Scientist: A glutamate on a helix near the target's C-terminus stands out, with three residues of the nanobody's CDR2 gathered around it. The target is a CoA-binding domain-containing protein from Malassezia.

Its sequence is: MVSPAEQHAMHQFFRARQYAVVGASADRNKFGNKVLRWYIDRHLNVTPVHPSQSSIEGHMATKTLGDVMDQAPNPYEALTGVSIITPPSVSLKLLQDAISDKRISGFWLQPGAADALVVKWISEQPTDLQKKMIYSGPCILVEGDNLARMTGRL

The starting nanobody is: EVQLVESGGGVVQPGGSLRLSCAASGFTLSSYAMYWYRQAAGIERELIAAIYPQGRTLYVDSVKGRFTISRDNSENTMYLQMNSLRAEDTGLYYCARLSVRISDDGNYLSLIWGQGTLVTVSS

Modelled complex:
Amino acid sequence: MVSPAEQHAMHQFFRARQYAVVGASADRNKFGNKVLRWYIDRHLNVTPVHPSQSSIEGHMATKTLGDVMDQAPNPYEALTGVSIITPPSVSLKLLQDAISDKRISGFWLQPGAADALVVKWISEQPTDLQKKMIYSGPCILVEGDNLARMTGRL
Amino acid sequence: EVQLVESGGGVVQPGGSLRLSCAASGFTLSSYAMYWYRQAAGIERELIAAIYPQGRTLYVDSVKGRFTISRDNSENTMYLQMNSLRAEDTGLYYCARLSVRISDDGNYLSLIWGQGTLVTVSS
Repeated sequence: MVSPAEQHAMHQFFRARQYAVVGASADRNKFGNKVLRWYIDRHLNVTPVHPSQSSIEGHMATKTLGDVMDQAPNPYEALTGVSIITPPSVSLKLLQDAISDKRISGFWLQPGAADALVVKWISEQPTDLQKKMIYSGPCILVEGDNLARMTGRL
Repeated sequence: EVQLVESGGGVVQPGGSLRLSCAASGFTLSSYAMYWYRQAAGIERELIAAIYPQGRTLYVDSVKGRFTISRDNSENTMYLQMNSLRAEDTGLYYCARLSVRISDDGNYLSLIWGQGTLVTVSS
């Protein structure tokens, strides 16, 4: 069984009103592109985050994750769910920088984004922060539809 | 080498039952998310069930209540018990393991597949 905190995170992720894909890619063979298209195909409000590309799959990109919330009209009420598709060391730095941002209601580290060091770091955080984290192997391409239906988002 | 070998398919009448097996080699099955997919003629493969390292399971609505995914870690084998079979369950059934390759230019997701086992539900 996943921990109670991660189970909470899974059940709450799709209560967010907008989404960000960190590690988005214009290359349709890459995981970050497939995840971006998963959101787009379901008409969910999603922003790709990419350091240098201004647009991916017809959606305007931001250079940083913070920009996604900075652009949102009600970021403290209409919270953001973040899909992370980056190498683990990049994921860890992103989490360390972003975990205290109250505009983010969930972090979903896709398979490959979390290694043992990331998992250990998450386990050392307060329970309230662990309740925002999905990291033990769930993949949005596999489980996203079920979890989104459970919350009524789909 | 990582390999998945499905077995247990066959011909069955509507309402019948089959149990599929997926024997894994080259890795420890219980350490990975494992999936059953099916493919009807002319259609893309569709996910039907998953089992995760912690033992959590997932089913799509069309099979929920009729199919049960399980595993035997001592045999390194995953199973799909299929009950109350319907004609629309006919297809090639695959087991799969998620594979992620981390590279300098990004992460690549793929599934490692077995060869499939055919299930035919007909009167």

Colleague: That glutamate is E143, numbering sequentially along each chain rather than by an antibody scheme. The binder's CDR3 covers another part of the site, including target K30, F31, I85 to P88, P111 and G112. Nothing here is measured: the structures and the effects on binding are all computed.

Scientist: In CDR3, V100 rests on target P111 and G112. N107 touches I85, makes a backbone-to-backbone hydrogen bond with F31, and bonds to the backbone of T86. If we introduce V100T and N107E, what happens to binding?

Colleague: Predicted binding decreases sharply, so we keep the starting design. No reliable pose emerges to show new contacts. A hydroxyl beside a proline and a charge beside an isoleucine could both be costly to bury, but neither substitution can be singled out.

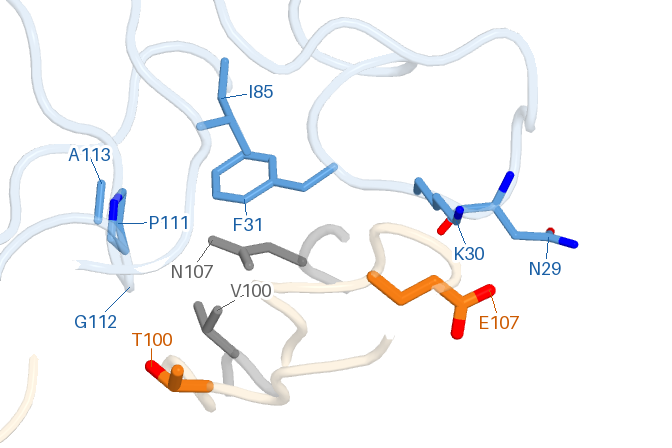
V100T and N107E, overlaid on the earlier pose near target F31, I85, P111 and G112, with old side chains gray, new ones orange and target residues blue. In every panel, a dashed line is a polar contact in that particular model; only those that persist from model to model count as bonds in the text.

Scientist: In CDR2, Y52 and L58 both lie against target E143, and Y52 hydrogen bonds to it. Should a design with Y52N and L58I bind worse than the running best?

Colleague: Yes, it is predicted to bind worse, and we drop it. Its placement is uncertain. Asparagine may be too short to replace the tyrosine, or isoleucine's branching may fit poorly.

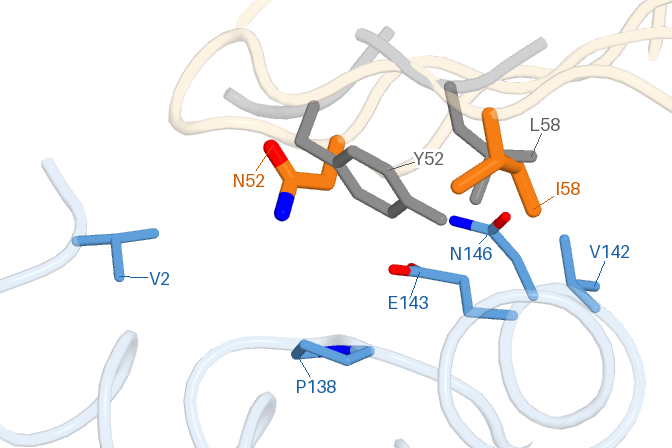
Y52N and L58I beside target P138, V142, E143 and N146.

Scientist: Y108 in CDR3 leans on target N29 and K30. Say we engineer in Y108Q. Gain, loss, or no real change?

Colleague: A predicted loss, so tyrosine stays. There is no dependable pose to inspect, but a broad ring probably covers that loop, including the lysine's hydrocarbon stem, better than a flexible amide can.

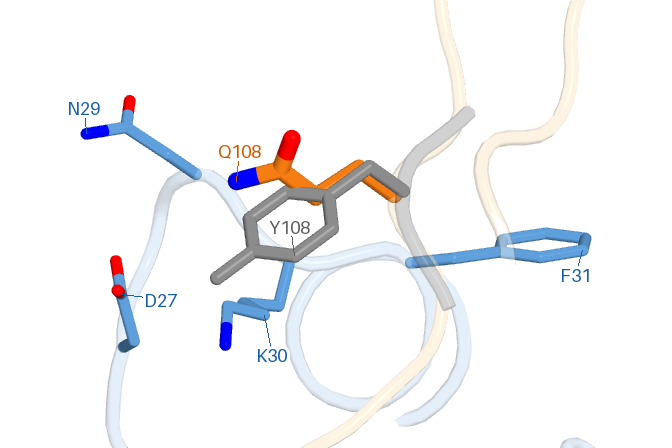
Y108Q with target D27, N29, K30 and F31.

Scientist: Back to binder L58, against target E143. Describe the change in predicted affinity from L58H.

Colleague: Predicted affinity holds steady, and we keep leucine. Histidine also rests on E143, while binder Y52 loses its packing there and Q54 loses its contacts with target M1. Position 58 seems able to accept a polar ring without profiting from it.

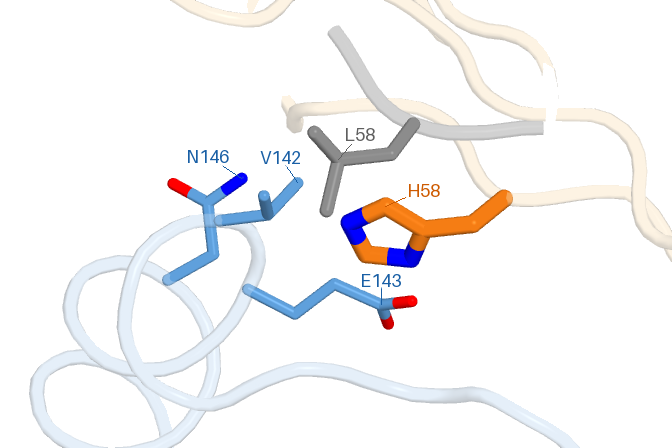
L58H next to target V142, E143 and N146.

Scientist: G106 in CDR3 only grazes target K30. What happens to binding with G106N?

Colleague: Predicted binding stays put, so glycine remains. The asparagine finds no lasting partner. Other contacts shuffle, with binder I102, for instance, gaining target F31 and I85 but losing P88. This side chain probably contributes little to the interface.

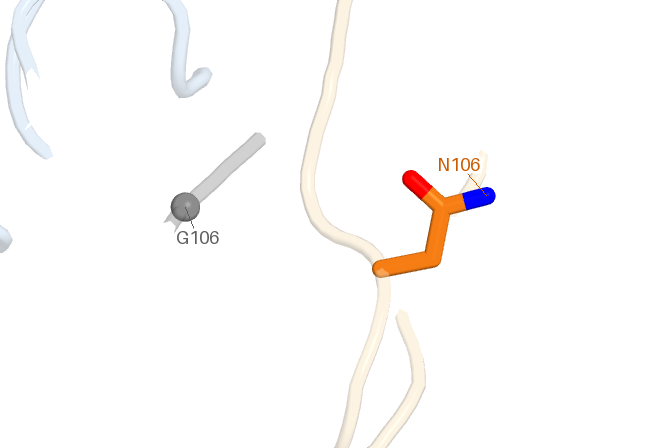
G106N, with the old binder overlaid on the new pose and no target residue near enough to draw.

Scientist: R56 in CDR2 forms a salt bridge with target E143 and touches M10. Should the R56S design bind worse than the running best?

Colleague: No, it is predicted to bind far better, and it becomes the running best. Serine sits against target M1 and V2, and Y35 in the binder's CDR1 gains a hydrogen bond to E143. Binder Q54 loses its contacts with M1, and I102 its contact with P87. An exposed salt bridge often yields little once the charges shed water and a long side chain is immobilized. Serine may avoid those costs and leave room for the target's N-terminus, while tyrosines satisfy the glutamate.

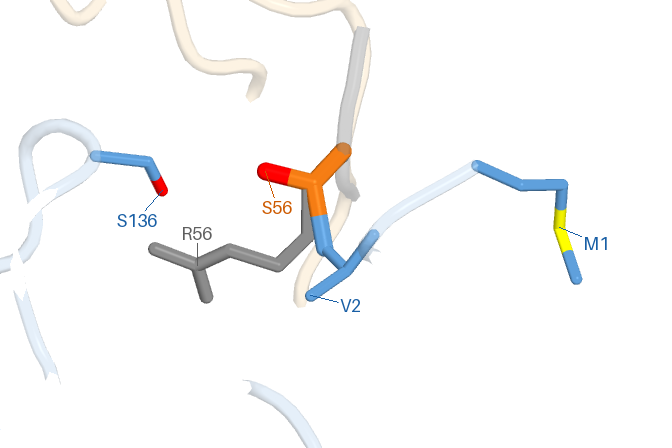
R56S near target M1, V2 and S136, with the old binder overlaid on the new pose.

Scientist: In that design, L98 of CDR3 contacts target P111 and C139. How does predicted affinity respond to L98I: gain, loss, or no real change?

Colleague: A predicted gain, and I98 is carried forward with S56. Isoleucine touches the same two residues. Elsewhere, binder A33 now meets target G137 and Y52 meets M10, while V100 loses F31. Branching closer to the backbone may seat the binder better on this nonpolar patch, though the contacts alone don't settle the reason.

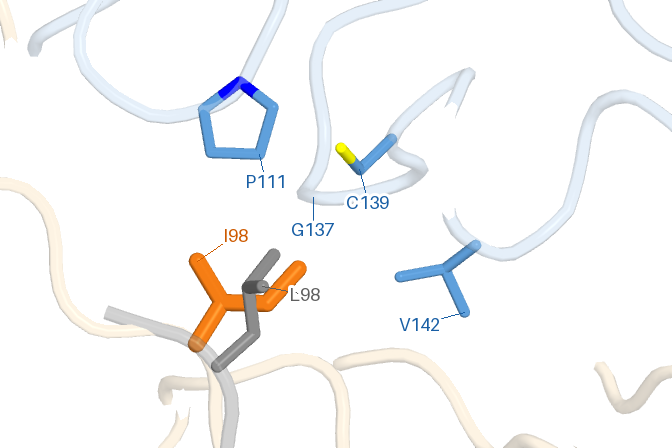
L98I among target P111, G137, C139 and V142.

Scientist: Binder N107 now lies against target F31 and I85, with its backbone bond to F31, and L109 also touches F31. Describe the change in predicted affinity from N107I with L109M.

Colleague: Predicted affinity rises, and both join the running best. I107 keeps those contacts and adds packing against T86 and P87. M109 keeps F31, reaches L141 and makes a backbone hydrogen bond to K34. Binder Q54 gains a backbone bond with target V2 and I102 regains P87, although D105 loses its salt bridge with K30. Fuller nonpolar coverage around F31 is a plausible cause, but the credit belongs to the pair.

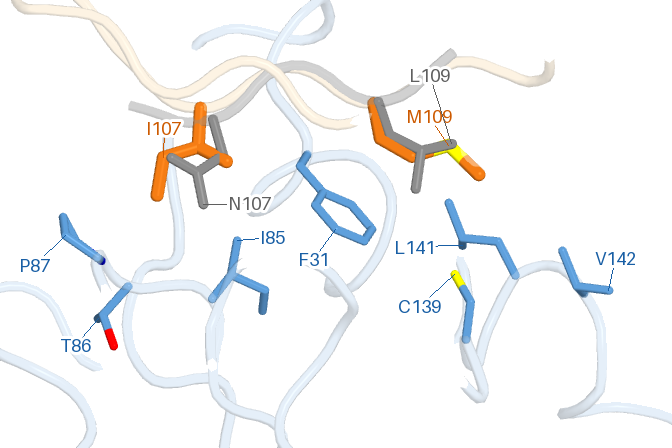
N107I and L109M with target F31, I85, T86, P87 and L141.

Scientist: Besides that backbone bond with V2, Q54 in CDR2 hydrogen bonds to target Y135. Suppose we introduce Q54Y. What happens to binding?

Colleague: It is expected to stay about the same, so we keep glutamine. Tyrosine lies against V2 and S136 without either hydrogen bond, and binder Y35 loses a bond to the backbone of target G137. The new packing may roughly offset those losses.

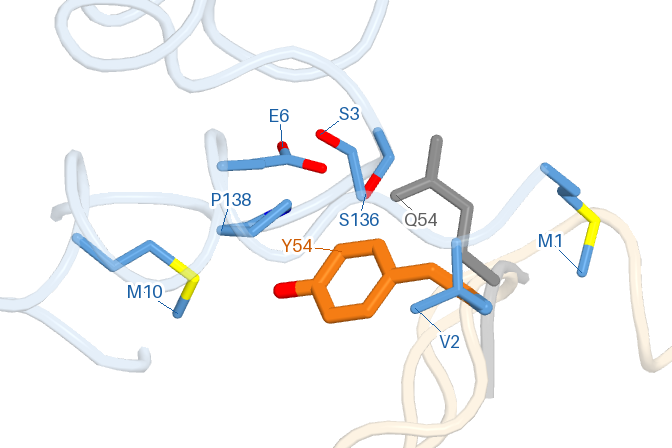
Q54Y near target M1, V2, S3 and S136.

Scientist: A33 in CDR1 sits against target G137. Should A33L bind worse than the running best?

Colleague: Yes, worse by prediction, and alanine stays. Leucine reaches both G137 and P138, but binder Y35 loses its bond to G137, Y52 its packing on E143, and Q54 its backbone bond with V2. Despite some new contacts at the target's N-terminus, the bulky nonpolar side chain seems to push its neighbors off their partners.

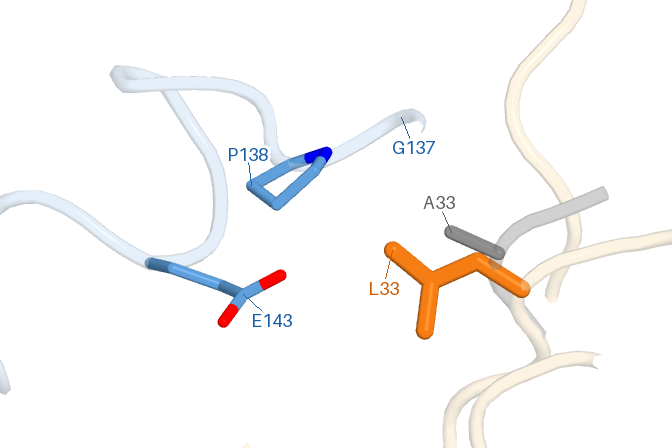
A33L beside target G137, P138 and E143.

Scientist: Binder Y52 now touches target M10, P138 and E143, and still hydrogen bonds to the glutamate. Say we build in Y52R. Gain, loss, or no real change?

Colleague: A loss in predicted binding, so we keep tyrosine. Arginine forms a salt bridge with E143 and retains M10, but no longer packs against P138 or E143. Binder A33 and Y35 also lose their contacts with G137. Matching the charge apparently fails to replace a ring that both packs and hydrogen bonds.

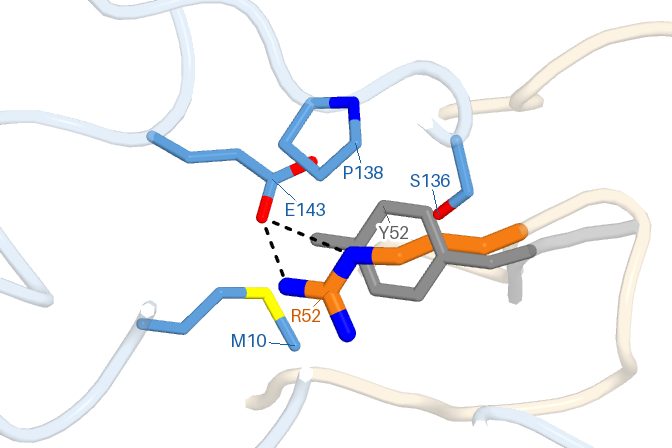
Y52R with target M10, S136, P138 and E143.

Scientist: Take that same Y52 along with binder I98, which now rests on target P111, C139 and V142. What change in predicted affinity follows from Y52S with I98D?

Colleague: Predicted affinity falls steeply, and neither is kept. No trustworthy pose results. Serine removes the ring, and aspartate would put a charge against a nonpolar patch. Either could hurt, and this design cannot separate them.

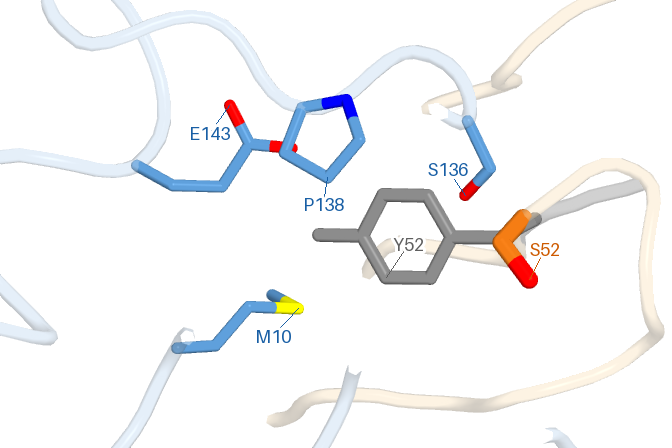
Y52S, overlaid on the earlier pose near target M10, S136, P138 and E143.

Scientist: Return to binder A33, against target G137. What happens to binding if we introduce A33N?

Colleague: Modelled binding stays put, and alanine remains. Asparagine touches G137 and hydrogen bonds to its backbone, while binder Y35 loses its bonds to both G137 and E143. This looks like a trade. Both larger residues disturb Y35, but asparagine may compensate with a bond that leucine's side chain cannot make.

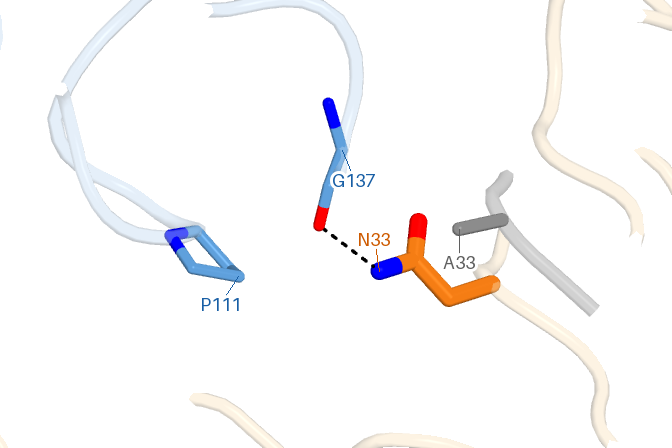
A33N near target P111 and G137.

Scientist: G55 in CDR2 just brushes target M1 and V2. Would the G55E design be expected to bind worse than the running best?

Colleague: No, it is predicted to bind about the same, and we keep glycine. Glutamate makes only glancing contact with V2, so its charge probably stays in water.

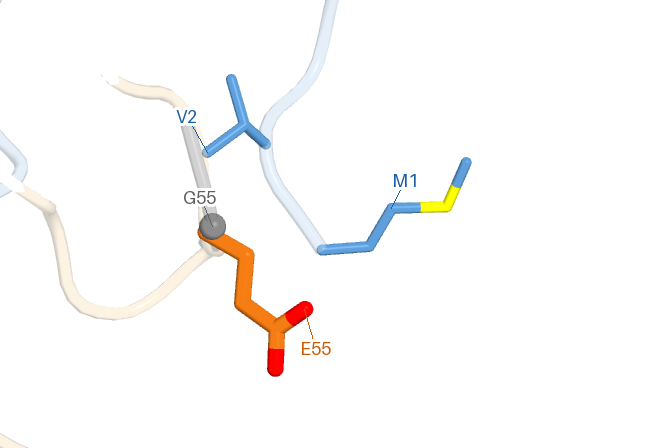
G55E beside target M1 and V2.

Scientist: Binder Q54 still bonds with target V2 and Y135. Say we engineer in Q54G. Gain, loss, or no real change?

Colleague: No real change is predicted, so glutamine stays. Glycine loses both bonds and scarcely reaches M1. Since glutamine, tyrosine and glycine fare alike, the contacts at this position probably add little overall.

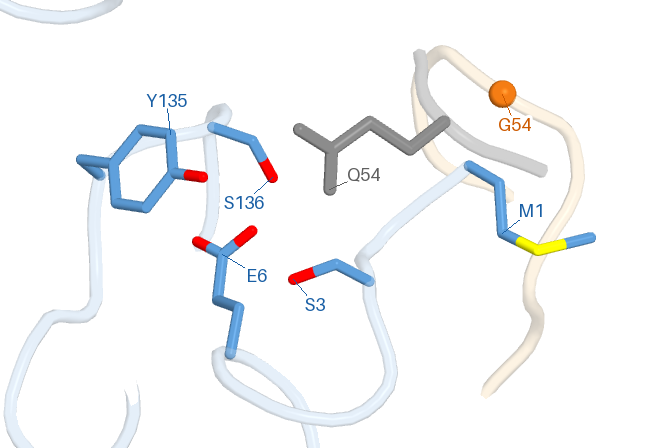
Q54G with target M1, S3, E6, Y135 and S136.

Scientist: Which design comes out best overall?

Colleague: The one carrying R56S, L98I, N107I and L109M. It is predicted to bind far better than the start, with a confidently modelled interface.

Its sequence is: EVQLVESGGGVVQPGGSLRLSCAASGFTLSSYAMYWYRQAAGIERELIAAIYPQGSTLYVDSVKGRFTISRDNSENTMYLQMNSLRAEDTGLYYCARISVRISDDGIYMSLIWGQGTLVTVSS

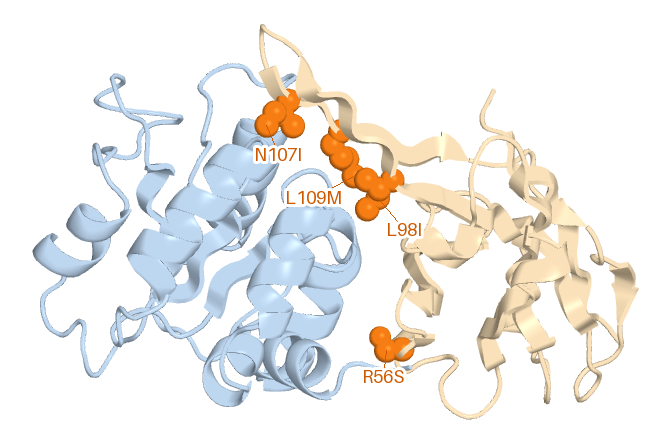
The whole final complex, with the target pale blue, the binder pale orange and the side chains that differ from the start as orange spheres.

Scientist: So what does this target want from a binder?

Colleague: The predictions favor nonpolar CDR3 side chains on the patch around target F31, P87, P111 and V142. That means isoleucine at binder position 98, and isoleucine at 107 paired with methionine at 109, alongside the retained V100 and the backbone bond to F31. They also favor tyrosine over glutamine at 108, against target N29 and K30.

Around target E143, they favor neutral hydrogen bonding and packing, supplied by binder Y52 and apparently Y35, which is never itself varied. A small serine suits position 56, and alanine suffices at 33. Positions 54, 55 and 106 tolerate the substitutions tried, as 58 tolerates histidine, without gain.

The predictions argue against leucine at 33 and against arginine at 52 or 56, even though each arginine forms a salt bridge with E143. Acidic residues at 98 and 107 also look risky, though that evidence comes only from paired substitutions.